# A helical minibinder against a Flavobacteriaceae DUF7832 protein

The starting design was an 84-residue helical minibinder with no well-defined placement on its target, a DUF7832 domain-containing protein from Flavobacteriaceae. All structures and effects here came from structure prediction rather than measurement, and real binding may differ.

Target sequence: MFGKLFNKKKKELKEVDESFVFDKAKYHFDSINEAELDEEQAYVHTGLFFAWVIKNDLYSEFLLEESNDEIEKTKSEQISPSELYMNWDGVLIGELLNKIGFNFAMDYFEFDNGEYVNDYEETLSSEDDPDIFRVRNNWENYHKIAKIIDNRFEKWNKNWC

Starting binder: MTPKEIYREFKEKVRNAKSDEEILEIHNETLEKMKSQKPDAETAAFVFKVIRGGIAMVDDPEKELEIAEEGFRILRAIREELKQ

Predicted structure:
């Protein structure tokens, strides 16, 4: 009815806020340590999203200049899906994203407003352990969540056009 | 000192820091040392590593924002010099 057309003129892609922190692995270490989980779990949920960003060319020119080899290894699945994110000290910050990637992450990934964590948990968590810190860092799990992200991105992209 | 040596010193100091206030001080001191370097691609790369390292370590969102804003202001200035 109104929603799609109603917001068309008001929603423009915002300029990248390079200083905006979407997530840090440090945020999760206390929970992971209390649960006696693998420290890698602090990186996996965001690392899988970041691998999707890499595969869809939604990263910034700065990241390309710094990490071209690792970007290519991620795209060809020669390293684990979260490895580049872990090599970046587990900090997902606006400077790593191009304009489309930044705006999509603000709407979809950002914890307070986005659905990514819910989709991640529904797709990859078991019913017995329904949290985001028990997911293996592998390409099988990447491809499961990537299908969900692809669908979200397609719908999101249509709403801007 | 080289940008790489400055960055290694930063990592050691930050690992031993006892508070976010100390991390911010170390970050700002490190950026001043980087500003004294030749504004080349190597220096830009290590400034970016310093910014990332500082953001990764602090808990306080106000200090996190200060690290990011100050660090990226300096990085942008270096990259602009590279274009010339």
């Amino acid at each position: 009815m109104f929603g799609k057309l109603f917001n068309k003129k008001k929603k423009e892609l915002k300029e990248v806020d390079e200083s905006f922190v979407f997530d840090k692995a440090k945020y999760h270490f206390d929970s992971i340590n209390e649960a006696e989980l693998d420290e890698e779990q602090a990186y996996v949920h965001t690392g899988l999203f970041f691998a999707w960003v890499i595969k869809n060319d939604l990263y910034s020119e700065f990241l390309l200049e710094e990490s071209n080899d690792e970007i290519e290894k991620t795209k060809s699945e020669q390293i684990s899906p979260s490895e580049l994110y872990m090599n970046w000290d587990g900090v997902l910050i606006g400077e790593l994203l191009n304009k489309i990637g930044f705006n999509f992450a603000m709407d979809y990934f950002e914890f307070d407003n986005g659905e990514y964590v819910n989709d991640y948990e529904e797709t990859l968590s078991s019913e017995d352990d329904p949290d985001i810190f028990r997911v293996r860092n592998n390409w099988e799990n990447y491809h499961k969540i990537a299908k969900i992200i692809d669908n979200r991105f397609e719908k999101w992209n249509k709403n801007w056009c | 000192m080289t940008p790489k040596e400055i960055y290694r010193e930063f990592k050691e100091k930050v690992r031993n820091a006892k508070s976010d206030e100390e991390i911010l001080e170390i970050h700002n001191e490190t950026l001043e040392k980087m500003k004294s370097q030749k504004p080349d691609a190597e220096t830009a790369a290590f400034v970016f590593k310093v910014i990332r390292g500082g953001i990764a370590m602090v808990d306080d969102p106000e200090k996190e924002l200060e690290i990011a804003e100050e660090g990226f202001r300096i990085l942008r200035a270096i990259r602009e010099e590279l274009k010339q």

Every substitution was made in the binder, and each mutant was built on and compared with the incumbent, the best design up to that point.

## Isoleucine in place of Ala56, leucine in place of Phe72

This mutant enlarged Ala56 in helix 3 and trimmed Phe72 in helix 4, neither of which had reliable contacts yet. The modelled interaction got weaker, and the starting design was kept. The binder still had no settled position, and the effects of the two substitutions could not be separated.

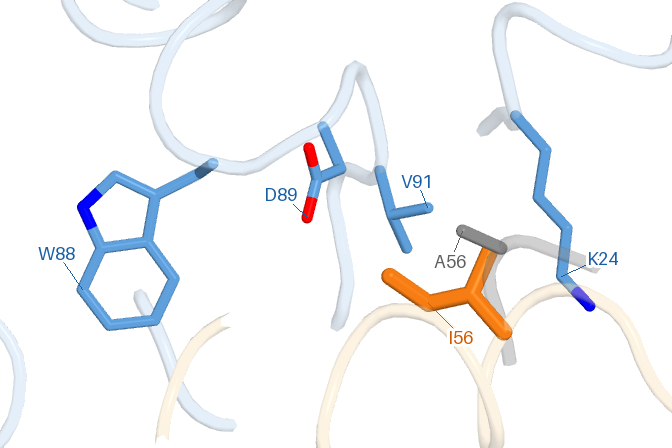
Isoleucine in place of Ala56, with the old side chain gray, the new one orange, and target Lys24, Trp88, Asp89 and Val91 blue. In every panel, a dashed line is a polar contact in that particular model; the discussion ignores those that don't recur across predictions.

## Asparagine in place of Arg76

Arg76, in helix 4, likewise had no assignable partner. With asparagine there, the modelled interaction got stronger, and this mutant became the incumbent. The binder now took up a defined position, with Asn76 hydrogen-bonded to target Glu18. Arginine could in principle have paired with that glutamate too, so the amide's shorter reach may have been what mattered.

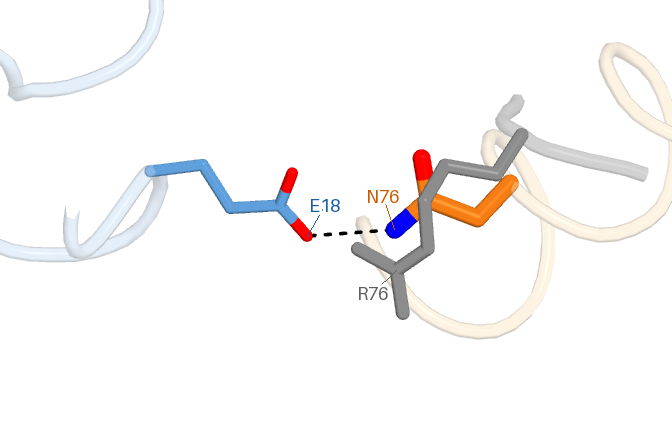
Asparagine in place of Arg76, shown with target Glu18.

## Leucine in place of Ala56

Ala56 only grazed target Lys24, Lys26, Asp89 and Val91. Leucine made the modelled interaction much weaker, and the binder lost its defined position. This largely charged spot probably had little room for a bulky hydrophobic group, a reading consistent with the earlier isoleucine mutant.

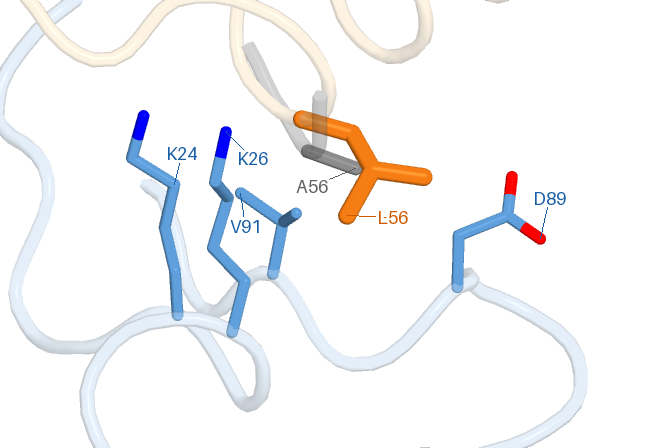
Leucine in place of Ala56, shown with target Lys24, Lys26, Asp89 and Val91.

## Tyrosine in place of Arg79

Arg79, in helix 4, formed a salt bridge with target Glu95. The modelled interaction weakened sharply with tyrosine, so the arginine stayed. No reliable placement survived, presumably because a rigid, neutral ring could not replace the charge pair.

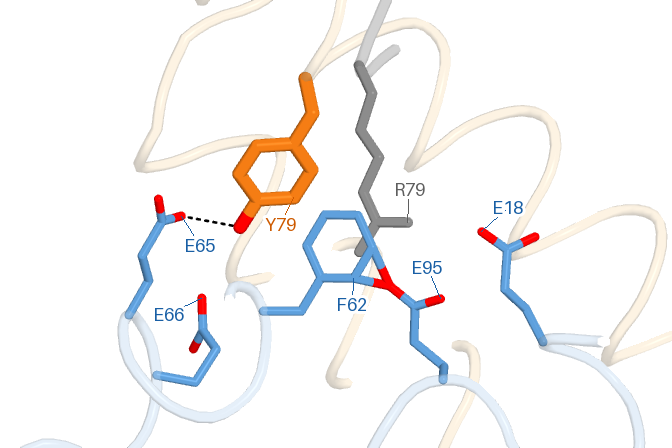
Tyrosine in place of Arg79, shown with target Glu18, Phe62, Glu65, Glu66 and Glu95.

## Alanine in place of both Arg15 and Gly54

Neither Arg15 in helix 1 nor Gly54 in helix 3 made persistent contact with the target. Together the substitutions strengthened the modelled interaction, and both were carried forward. The alanines made no lasting target contact either, so the interface did not explain the gain. Alanine favors a helix more than glycine does and may have steadied helix 3, but neither substitution was tried alone.

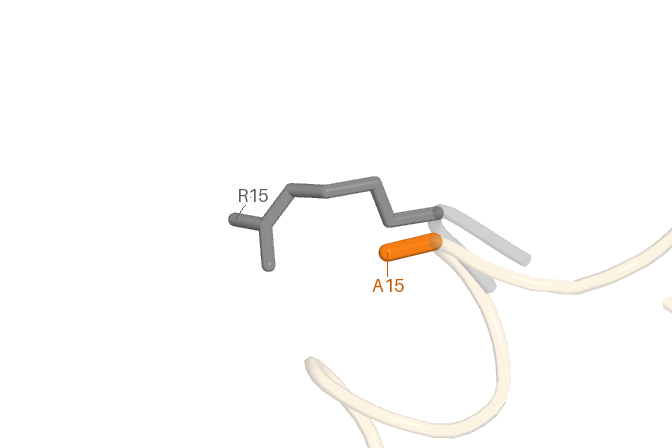
Alanine in place of Arg15, with no target residue near enough to be drawn.

## Isoleucine in place of Phe72

The ring of Phe72 lay against target Glu18, Ser19, Ile93 and Glu95. Isoleucine gave a weaker modelled interaction and was set aside. It kept these contacts except for Ser19, while binder Leu75 and Arg79 came to rest on target Phe62. In this background, the smaller side chain may have covered its patch less well.

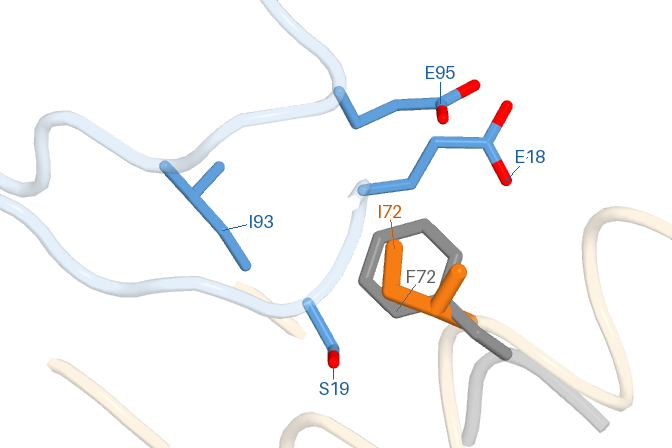
Isoleucine in place of Phe72, shown with target Glu18, Ser19, Ile93 and Glu95.

## Glutamine in place of Phe72

Here a polar amide replaced the same ring, which spanned target Glu18, Ser19, Ile93 and Glu95. The modelled interaction got far weaker, and phenylalanine was retained. The binder no longer docked in a definite way, suggesting that this position needed a nonpolar surface despite its mostly polar neighbors.

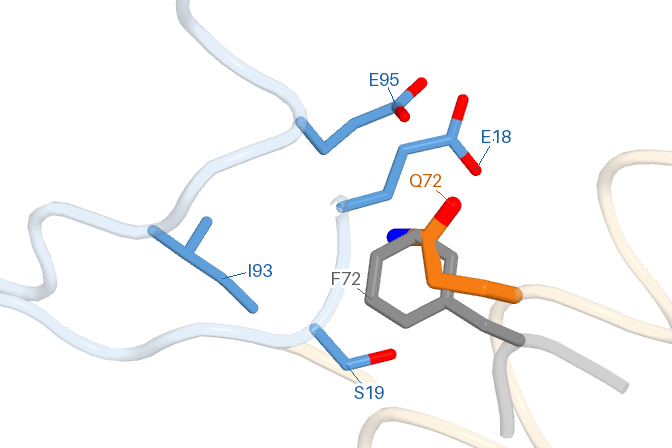
Glutamine in place of Phe72, shown with target Glu18, Ser19, Ile93 and Glu95.

## Proline in place of Val58

Val58, in the loop between helices 3 and 4, hydrogen-bonded through its backbone to target Lys24. A much weaker modelled interaction followed, leaving the incumbent unchanged. Yet the hydrogen bond persisted, and binder Glu64 and Arg79 gained packing against target Lys24 and Phe62, respectively. The contacts did not account for the loss, though proline's restricted backbone may have strained the loop.

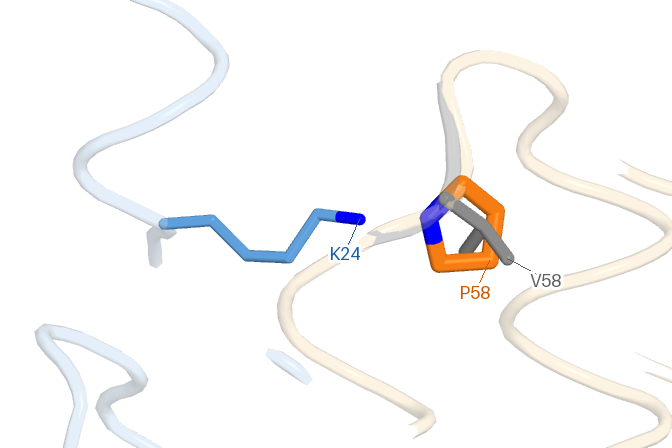
Proline in place of Val58, shown with target Lys24.

## Leucine in place of Glu64

Glu64, in helix 4, rested on target Val21, formed a salt bridge with Lys24 and hydrogen-bonded to Tyr27. Leucine weakened the modelled interaction greatly and was not kept. The binder's placement became uncertain, probably because leucine offered similar bulk but none of the carboxylate's polar bonding.

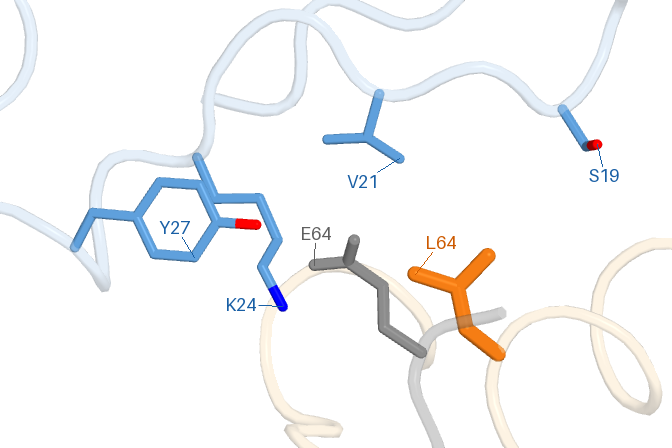
Leucine in place of Glu64, shown with target Ser19, Val21, Lys24 and Tyr27.

## Lysine in place of Arg79

This substitution exchanged the basic group that paired with target Glu95. The modelled interaction got stronger, making this mutant the incumbent. Lys79 kept the salt bridge and also lay against target Phe62. Binder Ala44, Ala45 and Ala56 gained contact with target Phe62, Glu66 and Asp89, respectively. Meanwhile, binder Arg52 lost its salt bridge to target Asp89, and binder Glu64 its hydrogen bond to target Tyr27. The slimmer lysine perhaps let the helices settle closer to the target around Phe62 while preserving the charge.

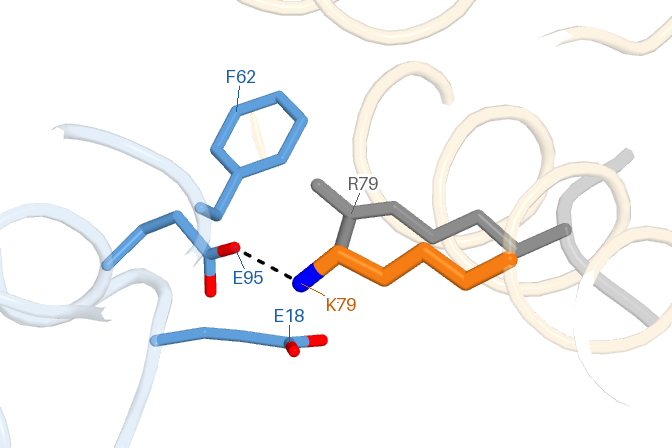
Lysine in place of Arg79, shown with target Glu18, Phe62 and Glu95.

## Isoleucine in place of Phe72, alongside Lys79

In the new incumbent, Phe72 still touched target Glu18, Ser19, Ile93 and Glu95. This time isoleucine strengthened the modelled interaction, and it was carried forward. Ile72 held on to Ser19 and gave up Ile93. Binder Arg52 regained its salt bridge and packed against target Asp89, which binder Ala56 no longer touched, and binder Ile55 met target Val21.

The two isoleucine mutants differed only at position 79, two helical turns away. Lysine there had probably shifted the fit enough to suit a smaller hydrophobic residue, so a substitution's value can depend on its neighbors.

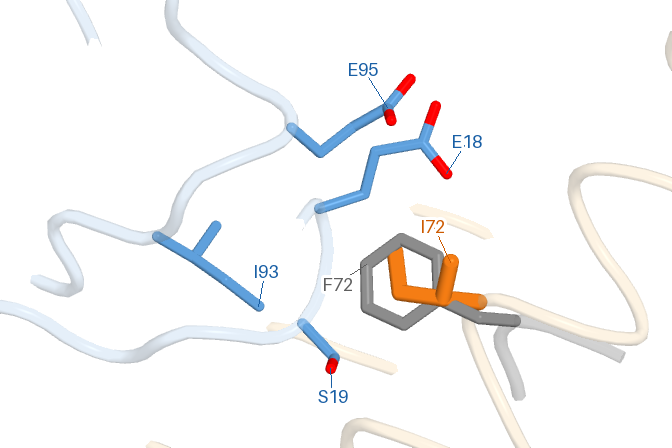
Isoleucine in place of Phe72 in the Lys79 background, shown with target Glu18, Ser19, Ile93 and Glu95.

## Glutamine in place of Lys79

Lys79 combined packing on target Phe62 with the salt bridge to Glu95. With glutamine the modelled interaction got weaker, so lysine stayed. Gln79 preserved the packing but lost the bridge, which pointed to a role for the positive charge, as tyrosine had.

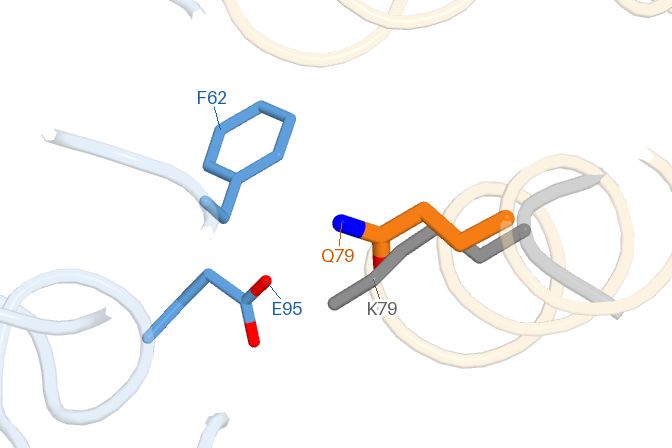
Glutamine in place of Lys79, shown with target Phe62 and Glu95.

## Lysine in place of Ala41, glutamine in place of Lys79

Ala41, in helix 3, just brushed target Glu66, while Lys79 engaged target Phe62 and Glu95. The pair of substitutions left the modelled interaction far weaker, and both were dropped. Lys41 made only glancing contact with target Glu65 and Glu66, Gln79 hardly reached Phe62 or Glu95, and binder Ala45 came off target Glu66. Since glutamine alone had cost less, Lys41 apparently added to the loss, perhaps by crowding this edge without forming a salt bridge.

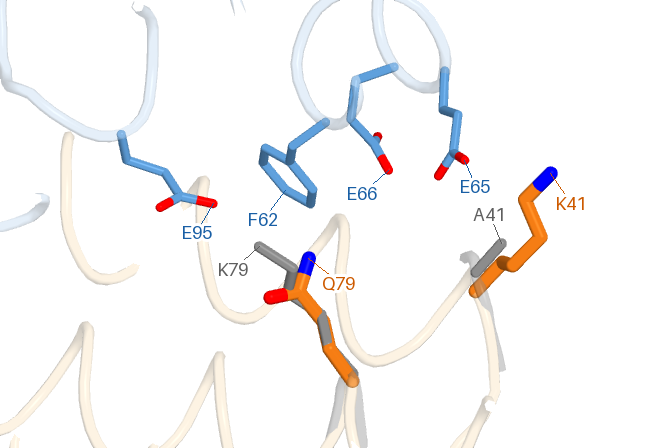
Glutamine in place of Lys79 and lysine in place of Ala41, shown with target Phe62, Glu65, Glu66 and Glu95.

## Tyrosine in place of Phe48

Phe48, in helix 3, sat in a largely hydrophobic pocket formed by target Phe62, Trp88, Ile93, Glu95 and Leu96. Adding a hydroxyl weakened the modelled interaction markedly, and the incumbent stood. Tyr48 touched the same residues, and binder Arg52 even gained contact with target Val91, so lost contacts were not the explanation. The likely cost was burying a polar group without a hydrogen-bonding partner.

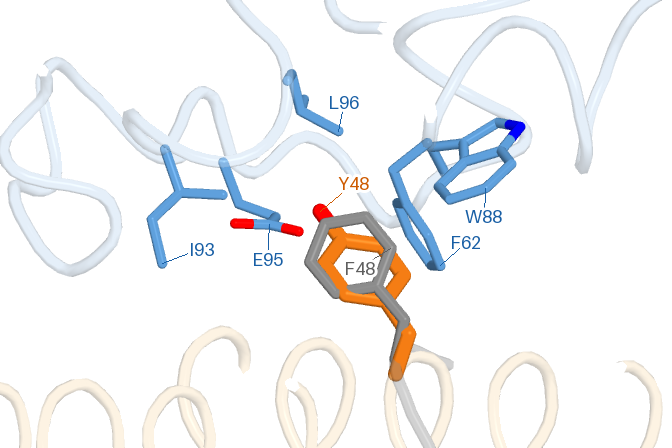
Tyrosine in place of Phe48, shown with target Phe62, Trp88, Ile93, Glu95 and Leu96.

## Isoleucine in place of Phe48, methionine in place of Arg52

Phe48 filled that pocket. One turn along, Arg52 lay against target Trp88 and Asp89, hydrogen-bonding to the backbone of the former and forming a salt bridge with the latter. The double mutant's modelled interaction was weaker, and it was not adopted. Ile48 reached only target Phe62 and Trp88, while Met52 packed against target Trp88, Val91 and Leu96 without arginine's polar bonds. An underfilled pocket, the missing bonds or both could have been responsible.

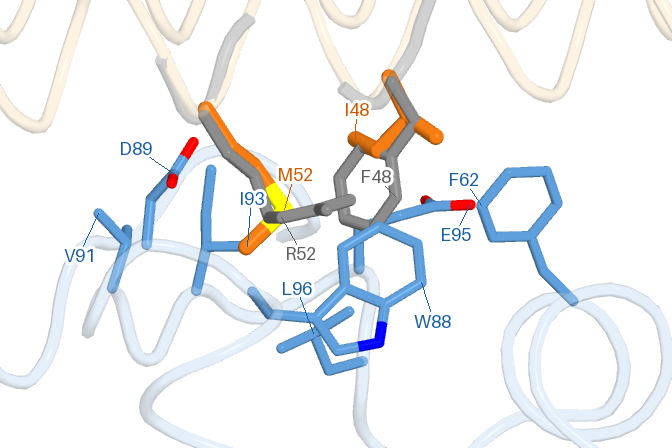
Methionine in place of Arg52 and isoleucine in place of Phe48, shown with target Phe62, Trp88, Asp89, Val91, Ile93, Glu95 and Leu96.

## The overall best design

The best design carried alanine in place of Arg15 and Gly54, isoleucine in place of Phe72, asparagine in place of Arg76 and lysine in place of Arg79. Its modelled interaction was far stronger than the starting design's, with a confidently predicted interface built from helices 3 and 4 and their connecting loop.

Final binder: MTPKEIYREFKEKVANAKSDEEILEIHNETLEKMKSQKPDAETAAFVFKVIRGAIAMVDDPEKELEIAEEGIRILNAIKEELKQ

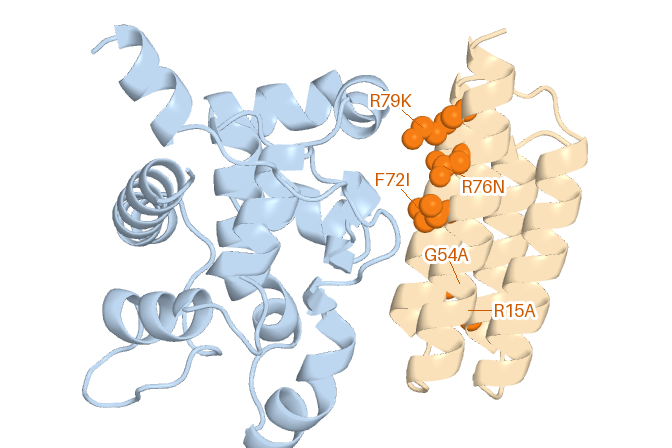
The final complex, with the target pale blue, the binder pale orange and the side chains that differ from the start as orange spheres.

## What this target wants from a binder

The predictions favored a nonpolar center, with binder Phe48 in the pocket lined by target Phe62, Trp88, Ile93 and Leu96. Around it, binder Ile55 covered target Val21 and Val91, and binder Leu75 lay on target Phe62 and Glu95. Position 72 needed a hydrophobic side chain, with isoleucine preferred once Lys79 was present.

At the rim, the favored design matched the target's charges: binder Lys79 with target Glu95, Arg52 with target Asp89, Asp59 with target Lys26, and Glu64 with target Lys24. Hydrogen bonds joined binder Asn76 to target Glu18, binder Glu64 to target Tyr27, and the backbones of binder Ile55 and Val58 to target Lys24. Small alanines at binder positions 44, 45 and 68 lay against target Phe62, Glu66 and Ser19, respectively.

The predictions disfavored a hydroxyl on the ring at binder position 48, bulk at 56, proline at 58, a polar amide at 72, loss of charge at 64 or 79 and, less certainly, lysine at 41.